Engineer: The target is uridylate kinase from Leotiomycetes, and the binder is a 68-residue minibinder.

Target sequence: MSQPAPATNWTVIFVLGGPGAGKGTQCARLTKHYPVCHFSIGDMMRAETLKPASPYAELIHANILEGRVGPPAMAVGMLKTAMEEKYREEGETAFIIDGFPRRIEQAPLFATTICEPAAVLFLDCAEDVQAKRLAGRRATSGRVDDAARTIPKRFNVFREMTMPVVEYYTAQNKVVQVDASKDRSAVYREVQTGLGSILKTLGMKIEDSDSDSENT

Starting design: MGKIYTAKDKKEGKEAYKQYEALEAELLEIKRRLKDEAGLLSEEEKKRLRARKGEVEELVVEIFELYM

Predicted structure:
Amino acid sequence: MSQPAPATNWTVIFVLGGPGAGKGTQCARLTKHYPVCHFSIGDMMRAETLKPASPYAELIHANILEGRVGPPAMAVGMLKTAMEEKYREEGETAFIIDGFPRRIEQAPLFATTICEPAAVLFLDCAEDVQAKRLAGRRATSGRVDDAARTIPKRFNVFREMTMPVVEYYTAQNKVVQVDASKDRSAVYREVQTGLGSILKTLGMKIEDSDSDSENT
Amino acid sequence: MGKIYTAKDKKEGKEAYKQYEALEAELLEIKRRLKDEAGLLSEEEKKRLRARKGEVEELVVEIFELYM
């Protein structure tokens, strides 16, 4: 069995949204219904720190300890490796990448290193709605105030660092903007409509309606 | 430009790293209880531990995303 040519034939959708916008929920539903592979950059970074021989683990730890962000090549390199593995091992050619790009310099580096994205899904949600959704979660230390202390910083990061990425792709007519303040099922229907031509080309999975439980 | 991206403060980074370590320690304890105390835990307690595990994993992810 021959494999198709790599990379330039891949379908990539970036999923962007502030904290509490529902990125994970929407991505989980898309992977349930469509033949797409979901990458969460935060999950990938954590997984790298748990690998005994990861080339990224020391850098990730050092960045946190020094209070600094990583170089753009770190995230792009991790994504490239993961996408190539999925393609090689499973034949995956369609990817939803959640939480990336977070900074403008990551966007052109991804394009030159891997491929251009087909679309950017922007889950546009008012910060007060996002804050309410986040406040409903239980804090890890048993204290709501510990979780609440990181929320304003994450909103600032999104406004200052990630919104320029949305603007960059808006200028290319690649952004699908969805009002994510609505209930999650209504948001999902708008996601399906906004990505409609890409999703139609991919086609729905045949037997996903039977299984629902452990996935969300 | 003298723009500071998030978390370029060593004090904030050290605090975030302590939170990360505490979250990972909690995950290890949850996993230990689900494995070693399975016969002692009610189904309701197991459900609560699995839900908490998911919450803690999400909080760890959020720390990593700040320093991406």
């Amino acid at each position: 069995m021959s494999q198709p040519a790599p990379a330039t034939n891949w379908t990539v959708i970036f999923v962007l949204g502030g904290p509490g916008a529902g990125k994970g929920t929407q991505c989980a539903r898309l992977t349930k219904h469509y033949p797409v592979c979901h990458f969460s950059i935060g999950d990938m970074m954590r997984a790298e720190t748990l690998k005994p021989a990861s080339p990224y683990a020391e850098l990730i730890h050092a960045n946190i300890l020094e209070g600094r962000v990583g170089p753009p090549a770190m995230a792009v390199g991790m994504l490239k490796t993961a996408m190539e593995e999925k393609y090689r091992e499973e034949g995956e050619t369609a990817f939803i990448i959640d939480g990336f790009p977070r900074r403008i310099e990551q966007a052109p580096l991804f394009a030159t290193t891997i491929c251009e994205p087909a679309a950017v899904l922007f889950l546009d949600c008012a910060e007060d709605v996002q804050a309410k959704r986040l406040a409903g979660r239980r804090a890890t230390s048993g204290r709501v105030d510990d979780a609440a202390r990181t929320i304003p910083k994450r909103f600032n990061v999104f406004r200052e660092m990630t919104m320029p990425v949305v603007e960059y792709y808006t200028a290319q007519n690649k952004v699908v903007q969805v009002d994510a303040s609505k209930d999650r099922s209504a948001v999902y229907r708008e996601v399906q409509t906004g990505l409609g031509s890409i999703l139609k080309t991919l086609g729905m999975k045949i037997e996903d309606s039977d299984s629902d439980s452990e996935n969300t | 430009m003298g723009k500071i991206y998030t978390a370029k403060d060593k004090k904030e980074g050290k605090e975030a790293y302590k939170q990360y370590e505490a979250l990972e320690a909690e995950l290890l304890e949850i996993k230990r209880r689900l494995k070693d105390e399975a016969g002692l835990l009610s189904e309701e307690e197991k459900k609560r531990l699995r839900a908490r595990k998911g919450e803690v994993e999400e909080l760890v992810v959020e720390i990593f995303e700040l320093y991406m």

How does it sit on the target?

Analyst: All structures and binding outcomes here are computed by a model, not measured. The binder's second helix and tail supply most of the packing. Its Phe64 lies against target Met45, Arg46, Thr49, Ile60 and Ile64, while its Tyr67 and Met68 form backbone hydrogen bonds with target Gly70. From the first helix, Tyr17 rests on target His61, Ile64 and Leu65. Binder glutamates pair with the target's Arg46, Arg102, Arg137, Arg149, Lys153 and Arg154.

Engineer: What does Y17I do in the binder's first helix?

Analyst: It comes out behind in the prediction, so Tyr17 stays. Isoleucine still packs against target Ile64 and Leu65, but loses both the hydrogen bond and the packing with His61. The shorter side chain probably cannot span the patch as a ring does.

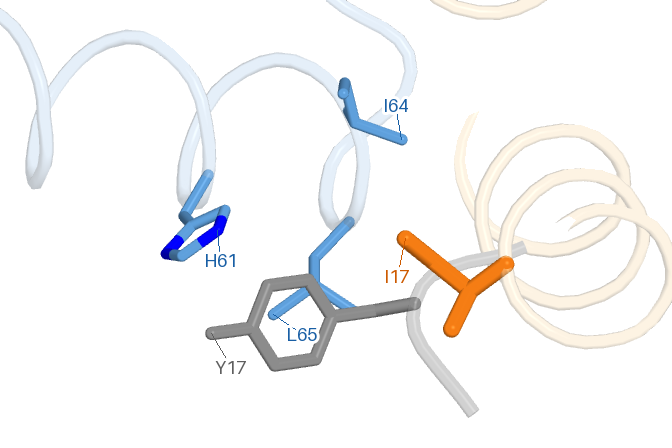
Y17I beside target His61, Ile64 and Leu65, with the old side chain gray, the new one orange and target residues blue. Dashes in these pictures mark polar contacts in a single prediction; the text goes by what most predictions agree on, which may be fewer bonds.

Engineer: And Y5P, in the opening loop?

Analyst: Predicted binding is stronger, making this the best design so far. Tyrosine lay against target Val69, whereas proline meets Arg68, and binder Lys10 loses its salt bridge to target Glu66. Proline restricts the backbone, which may help settle this loop against the target's.

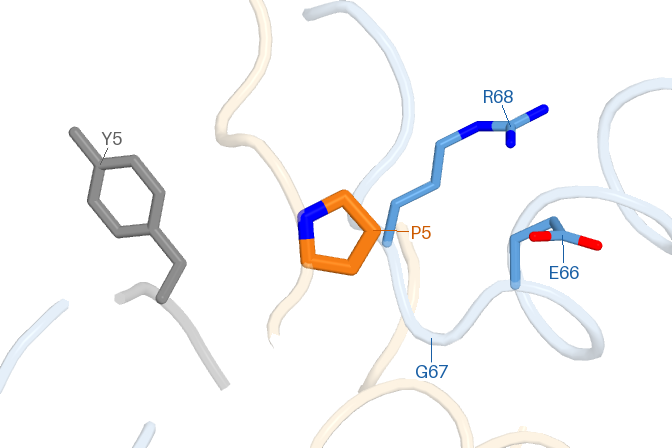
Y5P with target Glu66, Gly67 and Arg68, the old binder laid onto the new pose.

Engineer: With Pro5 carried forward, how does G13S fare?

Analyst: It scores far below the best design so far and is dropped. Gly13, in the first helix, only grazes target Ile64, Leu65 and Gly67. With serine, the model cannot place the binder reliably. Possibly the helix passes too close to leave room for a side chain.

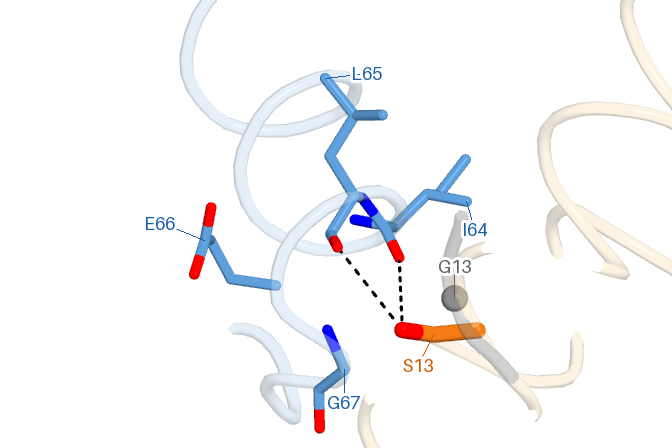
G13S with target Ile64, Leu65, Glu66 and Gly67.

Engineer: What about F64L in the second helix?

Analyst: This candidate outperforms in silico and is kept. Leucine holds on to target Met45 and Arg46 while giving up Thr49, Ile60 and Ile64. Elsewhere, binder Tyr20 gains a hydrogen bond to target His61. A smaller hydrophobic side chain may let the helices seat better, even though it touches less.

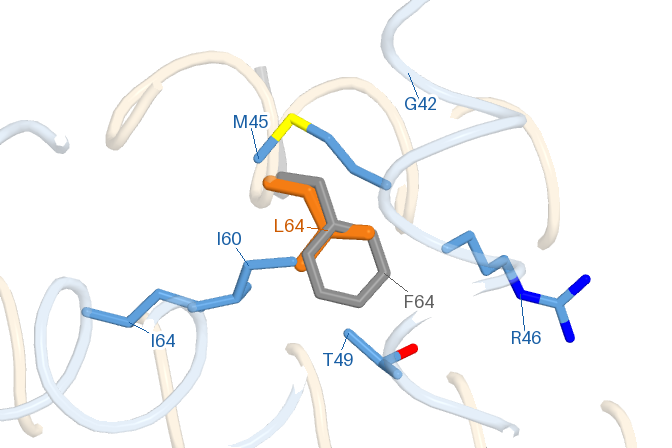
F64L among target Met45, Arg46, Thr49, Ile60 and Ile64.

Engineer: And L64M at that same position?

Analyst: Predicted binding is weaker, so Leu64 remains. Methionine keeps target Met45 and Arg46 and reaches Thr49, as phenylalanine did. Both longer residues trail leucine, which suggests that a compact fit matters more here than reach.

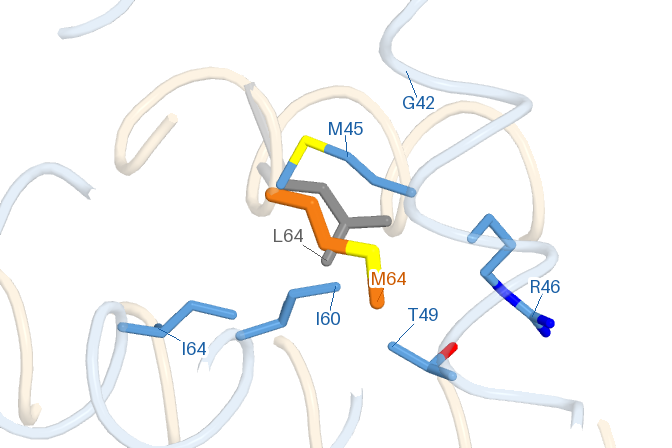
L64M among target Met45, Arg46 and Thr49.

Engineer: How does E15A/Q19E/E58D/L66Q do, across both helices?

Analyst: It scores about level with the best design so far and is not adopted. Binder positions 15 and 58 lose their salt bridges to target Arg149 and Arg137. In exchange, Glu19 hydrogen-bonds to target Thr150, and Gln66 to target Arg154, though without leucine's packing on Lys153. The pose shifts, and the gains may offset the losses.

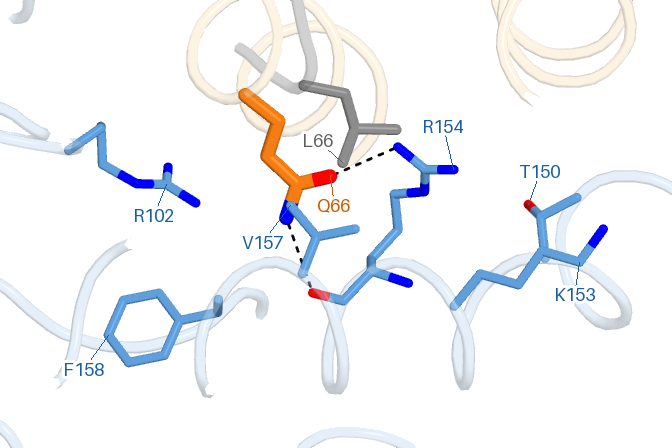
L66Q with target Lys153, Arg154 and Val157.

Engineer: What does the charge reversal E21R do?

Analyst: It is predicted to be harmless but no help, so Glu21 stays. Neither side chain makes a lasting contact with the target from this first-helix position, which probably explains the indifference.

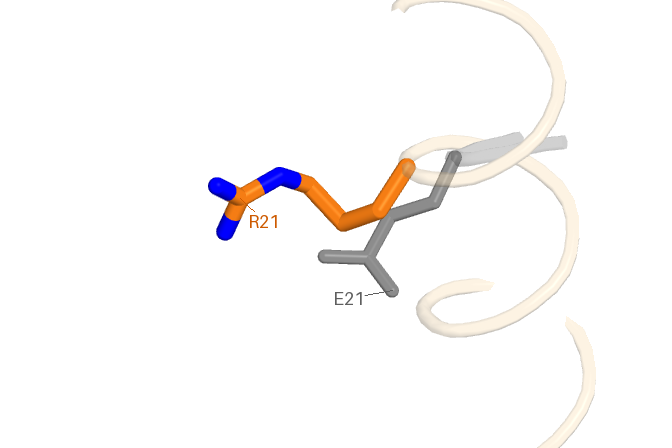
E21R, with no target residue near enough to draw.

Engineer: And E15Q/E24D/L27M/E58W?

Analyst: The prediction is about even, and the changes are left out. The binder adopts a different pose. Its Trp58 lies on target Val69, Arg102 and Arg103, where glutamate had paired with Arg137. Position 24 switches its salt bridge from target Arg46 to Lys153, position 15 trades target Arg149 for His61, and Met27 has no stable partner. With the binder placed differently, this says little about these residues in the earlier pose.

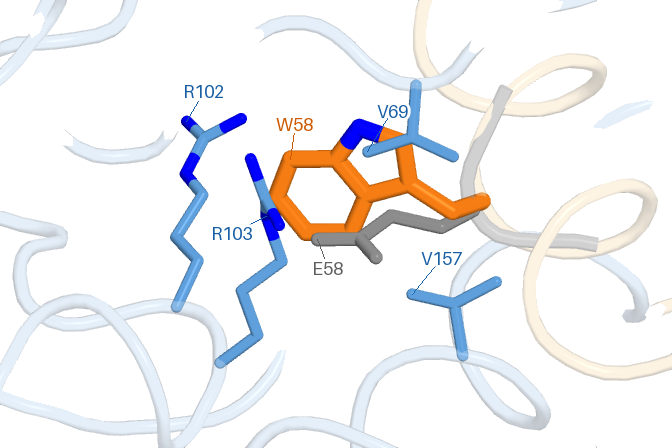
E58W with target Val69, Arg102 and Arg103, the old binder laid onto the new pose.

Engineer: What happens with Y20T/E24P/E57N/Y67L?

Analyst: It underperforms badly in silico and is discarded, with no dependable pose. Previously, binder Tyr20 hydrogen-bonded to target His61, Glu24 paired with target Arg46, Glu57 brushed that arginine, and Tyr67 lay on target Ile64 and Gly67. Proline could disrupt the first helix, and losing the rings could cost packing, but no single change can be blamed.

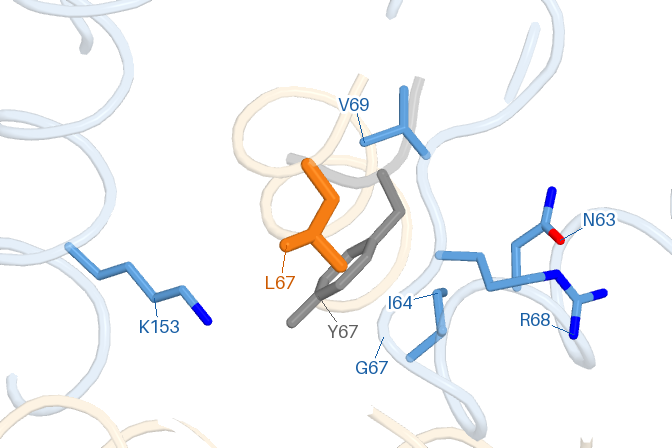
Y67L with target Asn63, Ile64, Gly67 and Arg68.

Engineer: How about M68Q, at the binder's tail?

Analyst: Predicted binding is essentially unchanged, and Met68 is retained. Glutamine preserves the packing on target Ile41, Met45 and Arg102 and the backbone bond to Gly70. It loses target Ala75 and Arg103 but hydrogen-bonds to Gln106 and the Gly99 backbone. This site seems to offer partners for either a greasy or a polar side chain of similar length.

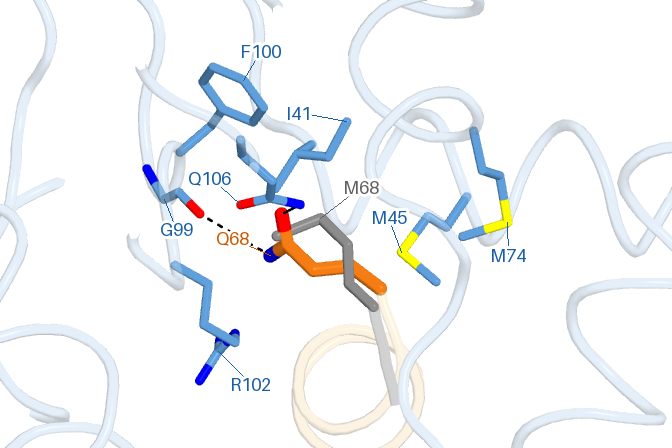
M68Q with target Ile41, Met45, Gly99, Arg102 and Gln106.

Engineer: What of M1V/K10T/Y17F/E24G, in the opening loop and first helix?

Analyst: It comes out roughly tied in the prediction and is not carried forward. Binder positions 10 and 24 lose salt bridges to target Glu66 and Arg46, and position 1 leaves target Pro71, while binder Lys8 and Asp9 pick up Glu66. Phe17 covers target His61, Ile64 and Leu65 just as tyrosine does. Taken with Y17I, that hints that the ring matters more than its hydroxyl.

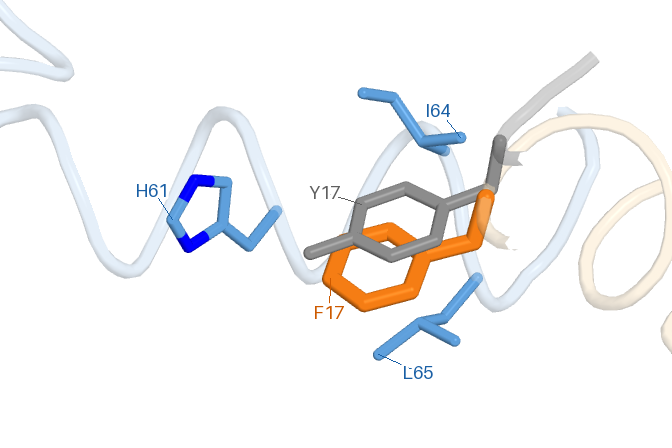
Y17F with target His61, Ile64 and Leu65.

Engineer: And E26D/V61L/L66Y/Y67I?

Analyst: The set is predicted to be very harmful and is rejected. No trustworthy pose emerges. Before, binder Glu26 paired with target Arg143, Val61 sat on target Gly42, and Leu66 lay along target Lys153, Arg154 and Val157. Larger residues at 61 and 66 might crowd those surfaces, and isoleucine removes the Tyr67 ring beside target Ile64, but the effects cannot be separated.

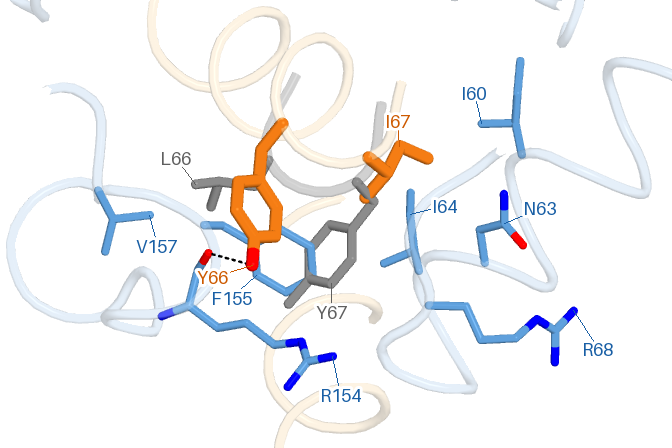
Y67I and L66Y with target Asn63, Ile64, Arg154 and Val157.

Engineer: What does Q19E do by itself?

Analyst: It is neutral in silico, so Gln19 stays. Glutamine skims target Arg149 and Thr150, and glutamate only skims Thr150. Elsewhere, binder Glu57 gains a salt bridge to target Arg46 as Glu26 loses one to target Arg143. The added charge itself finds no basic partner.

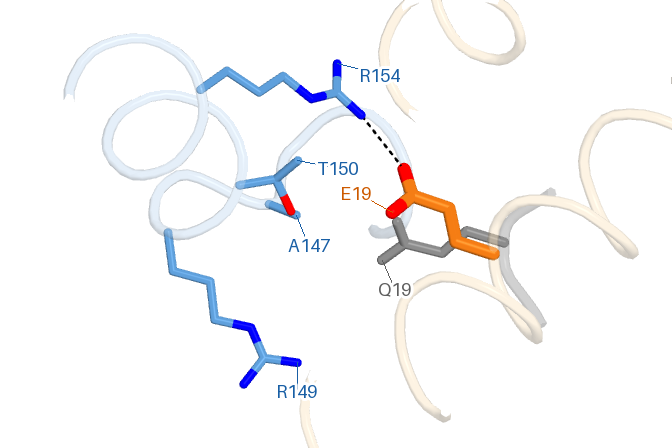
Q19E with target Ala147, Arg149, Thr150 and Arg154.

Engineer: How does E21R/R52K/E58V/V60M fare?

Analyst: It comes out ahead in the prediction and becomes the best design so far. Binder Arg21 now rests on target His61. Lys52 remains near the like-charged target Arg143 but no longer presses against it, Val58 gives up the salt bridge to target Arg137, and Met60 takes over valine's packing on target Arg46. Binder Tyr20 and Glu24 also gain contacts with target Thr49. Eased repulsion or better seating could explain it, but the credit belongs to the set, and E21R alone made no difference.

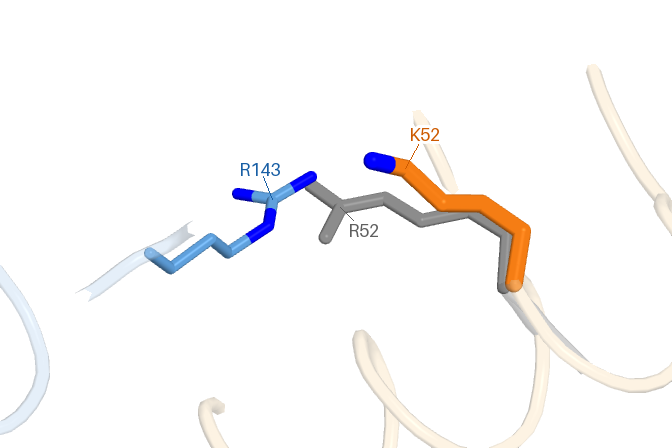
R52K with target Arg143, the old binder laid onto the new pose.

Engineer: From there, what does M60Y do?

Analyst: Predicted binding is much weaker, so Met60 is kept. Tyrosine still lies against target Arg46 and adds a hydrogen bond to Thr49. However, binder Tyr20 and Glu24 lose their own bonds to that threonine, and Arg21 leaves target His61. The rigid ring may displace the first helix in a way that valine and methionine do not.

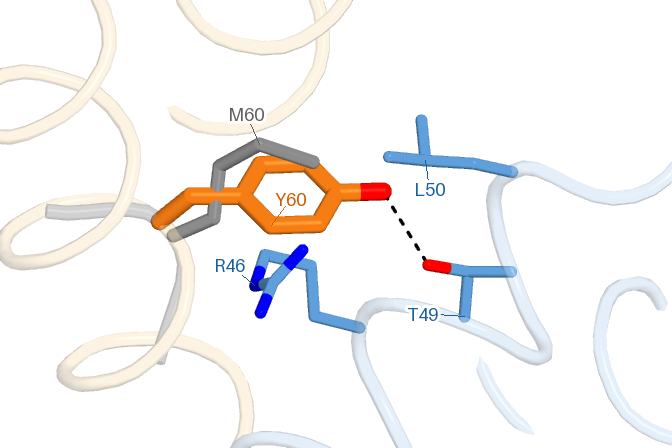
M60Y with target Arg46, Thr49 and Leu50.

Engineer: And L28M/E55N/E62L/L66S?

Analyst: It scores on a par with the best design so far and is not taken up. Binder Leu62 exchanges salt bridges to target Arg138 and Arg154 for added packing on Pro19 and Leu134. Ser66 replaces packing on target Lys153 and Arg154 with a hydrogen bond to the latter. Position 55 moves from target Ser141 to Arg137, and Met28 loosens from target Leu50. These trades appear to balance.

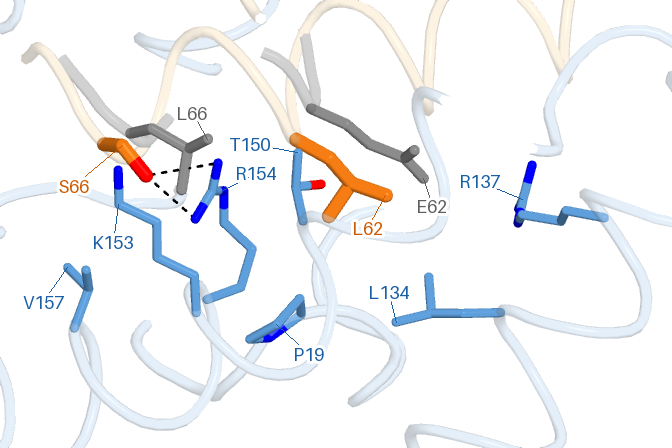
E62L and L66S with target Pro19, Leu134, Lys153 and Arg154.

Engineer: Which design is best overall?

Analyst: The one carrying Y5P/E21R/R52K/E58V/V60M/F64L. It scores far above the start, and its interface is predicted with confidence.

Final design: MGKIPTAKDKKEGKEAYKQYRALEAELLEIKRRLKDEAGLLSEEEKKRLRAKKGEVEVLMVEILELYM

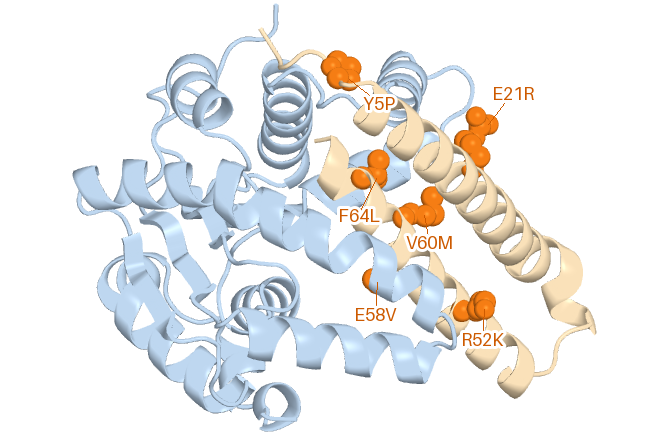
The whole final complex, with the target pale blue, the binder pale orange and side chains that differ from the start as orange spheres.

Engineer: So what does this target want from a binder?

Analyst: The predictions favor moderately sized aliphatic side chains against the target helix bearing Gly42, Met45 and Arg46. That means binder Leu64, ahead of phenylalanine or methionine, alongside Met60 and Val61. Facing target His61 through Arg68, they favor glycine at binder position 13, an aromatic ring at 17 and proline at 5. Binder Tyr67, with its backbone bond to target Gly70, looks worth keeping, though it is only ever replaced alongside other changes. Position 68 accepts methionine or glutamine.

Around that core, binder glutamates at 12, 26, 57, 62 and 65 meet the target's lysine and arginines, although several salt bridges can be traded for other contacts at no predicted cost. The predictions argue against serine at 13, isoleucine at 17 and tyrosine at 60, where a new hydrogen bond comes with the loss of existing ones. Less certainly, they also discourage proline within the first helix and extra bulk at 61 and 66.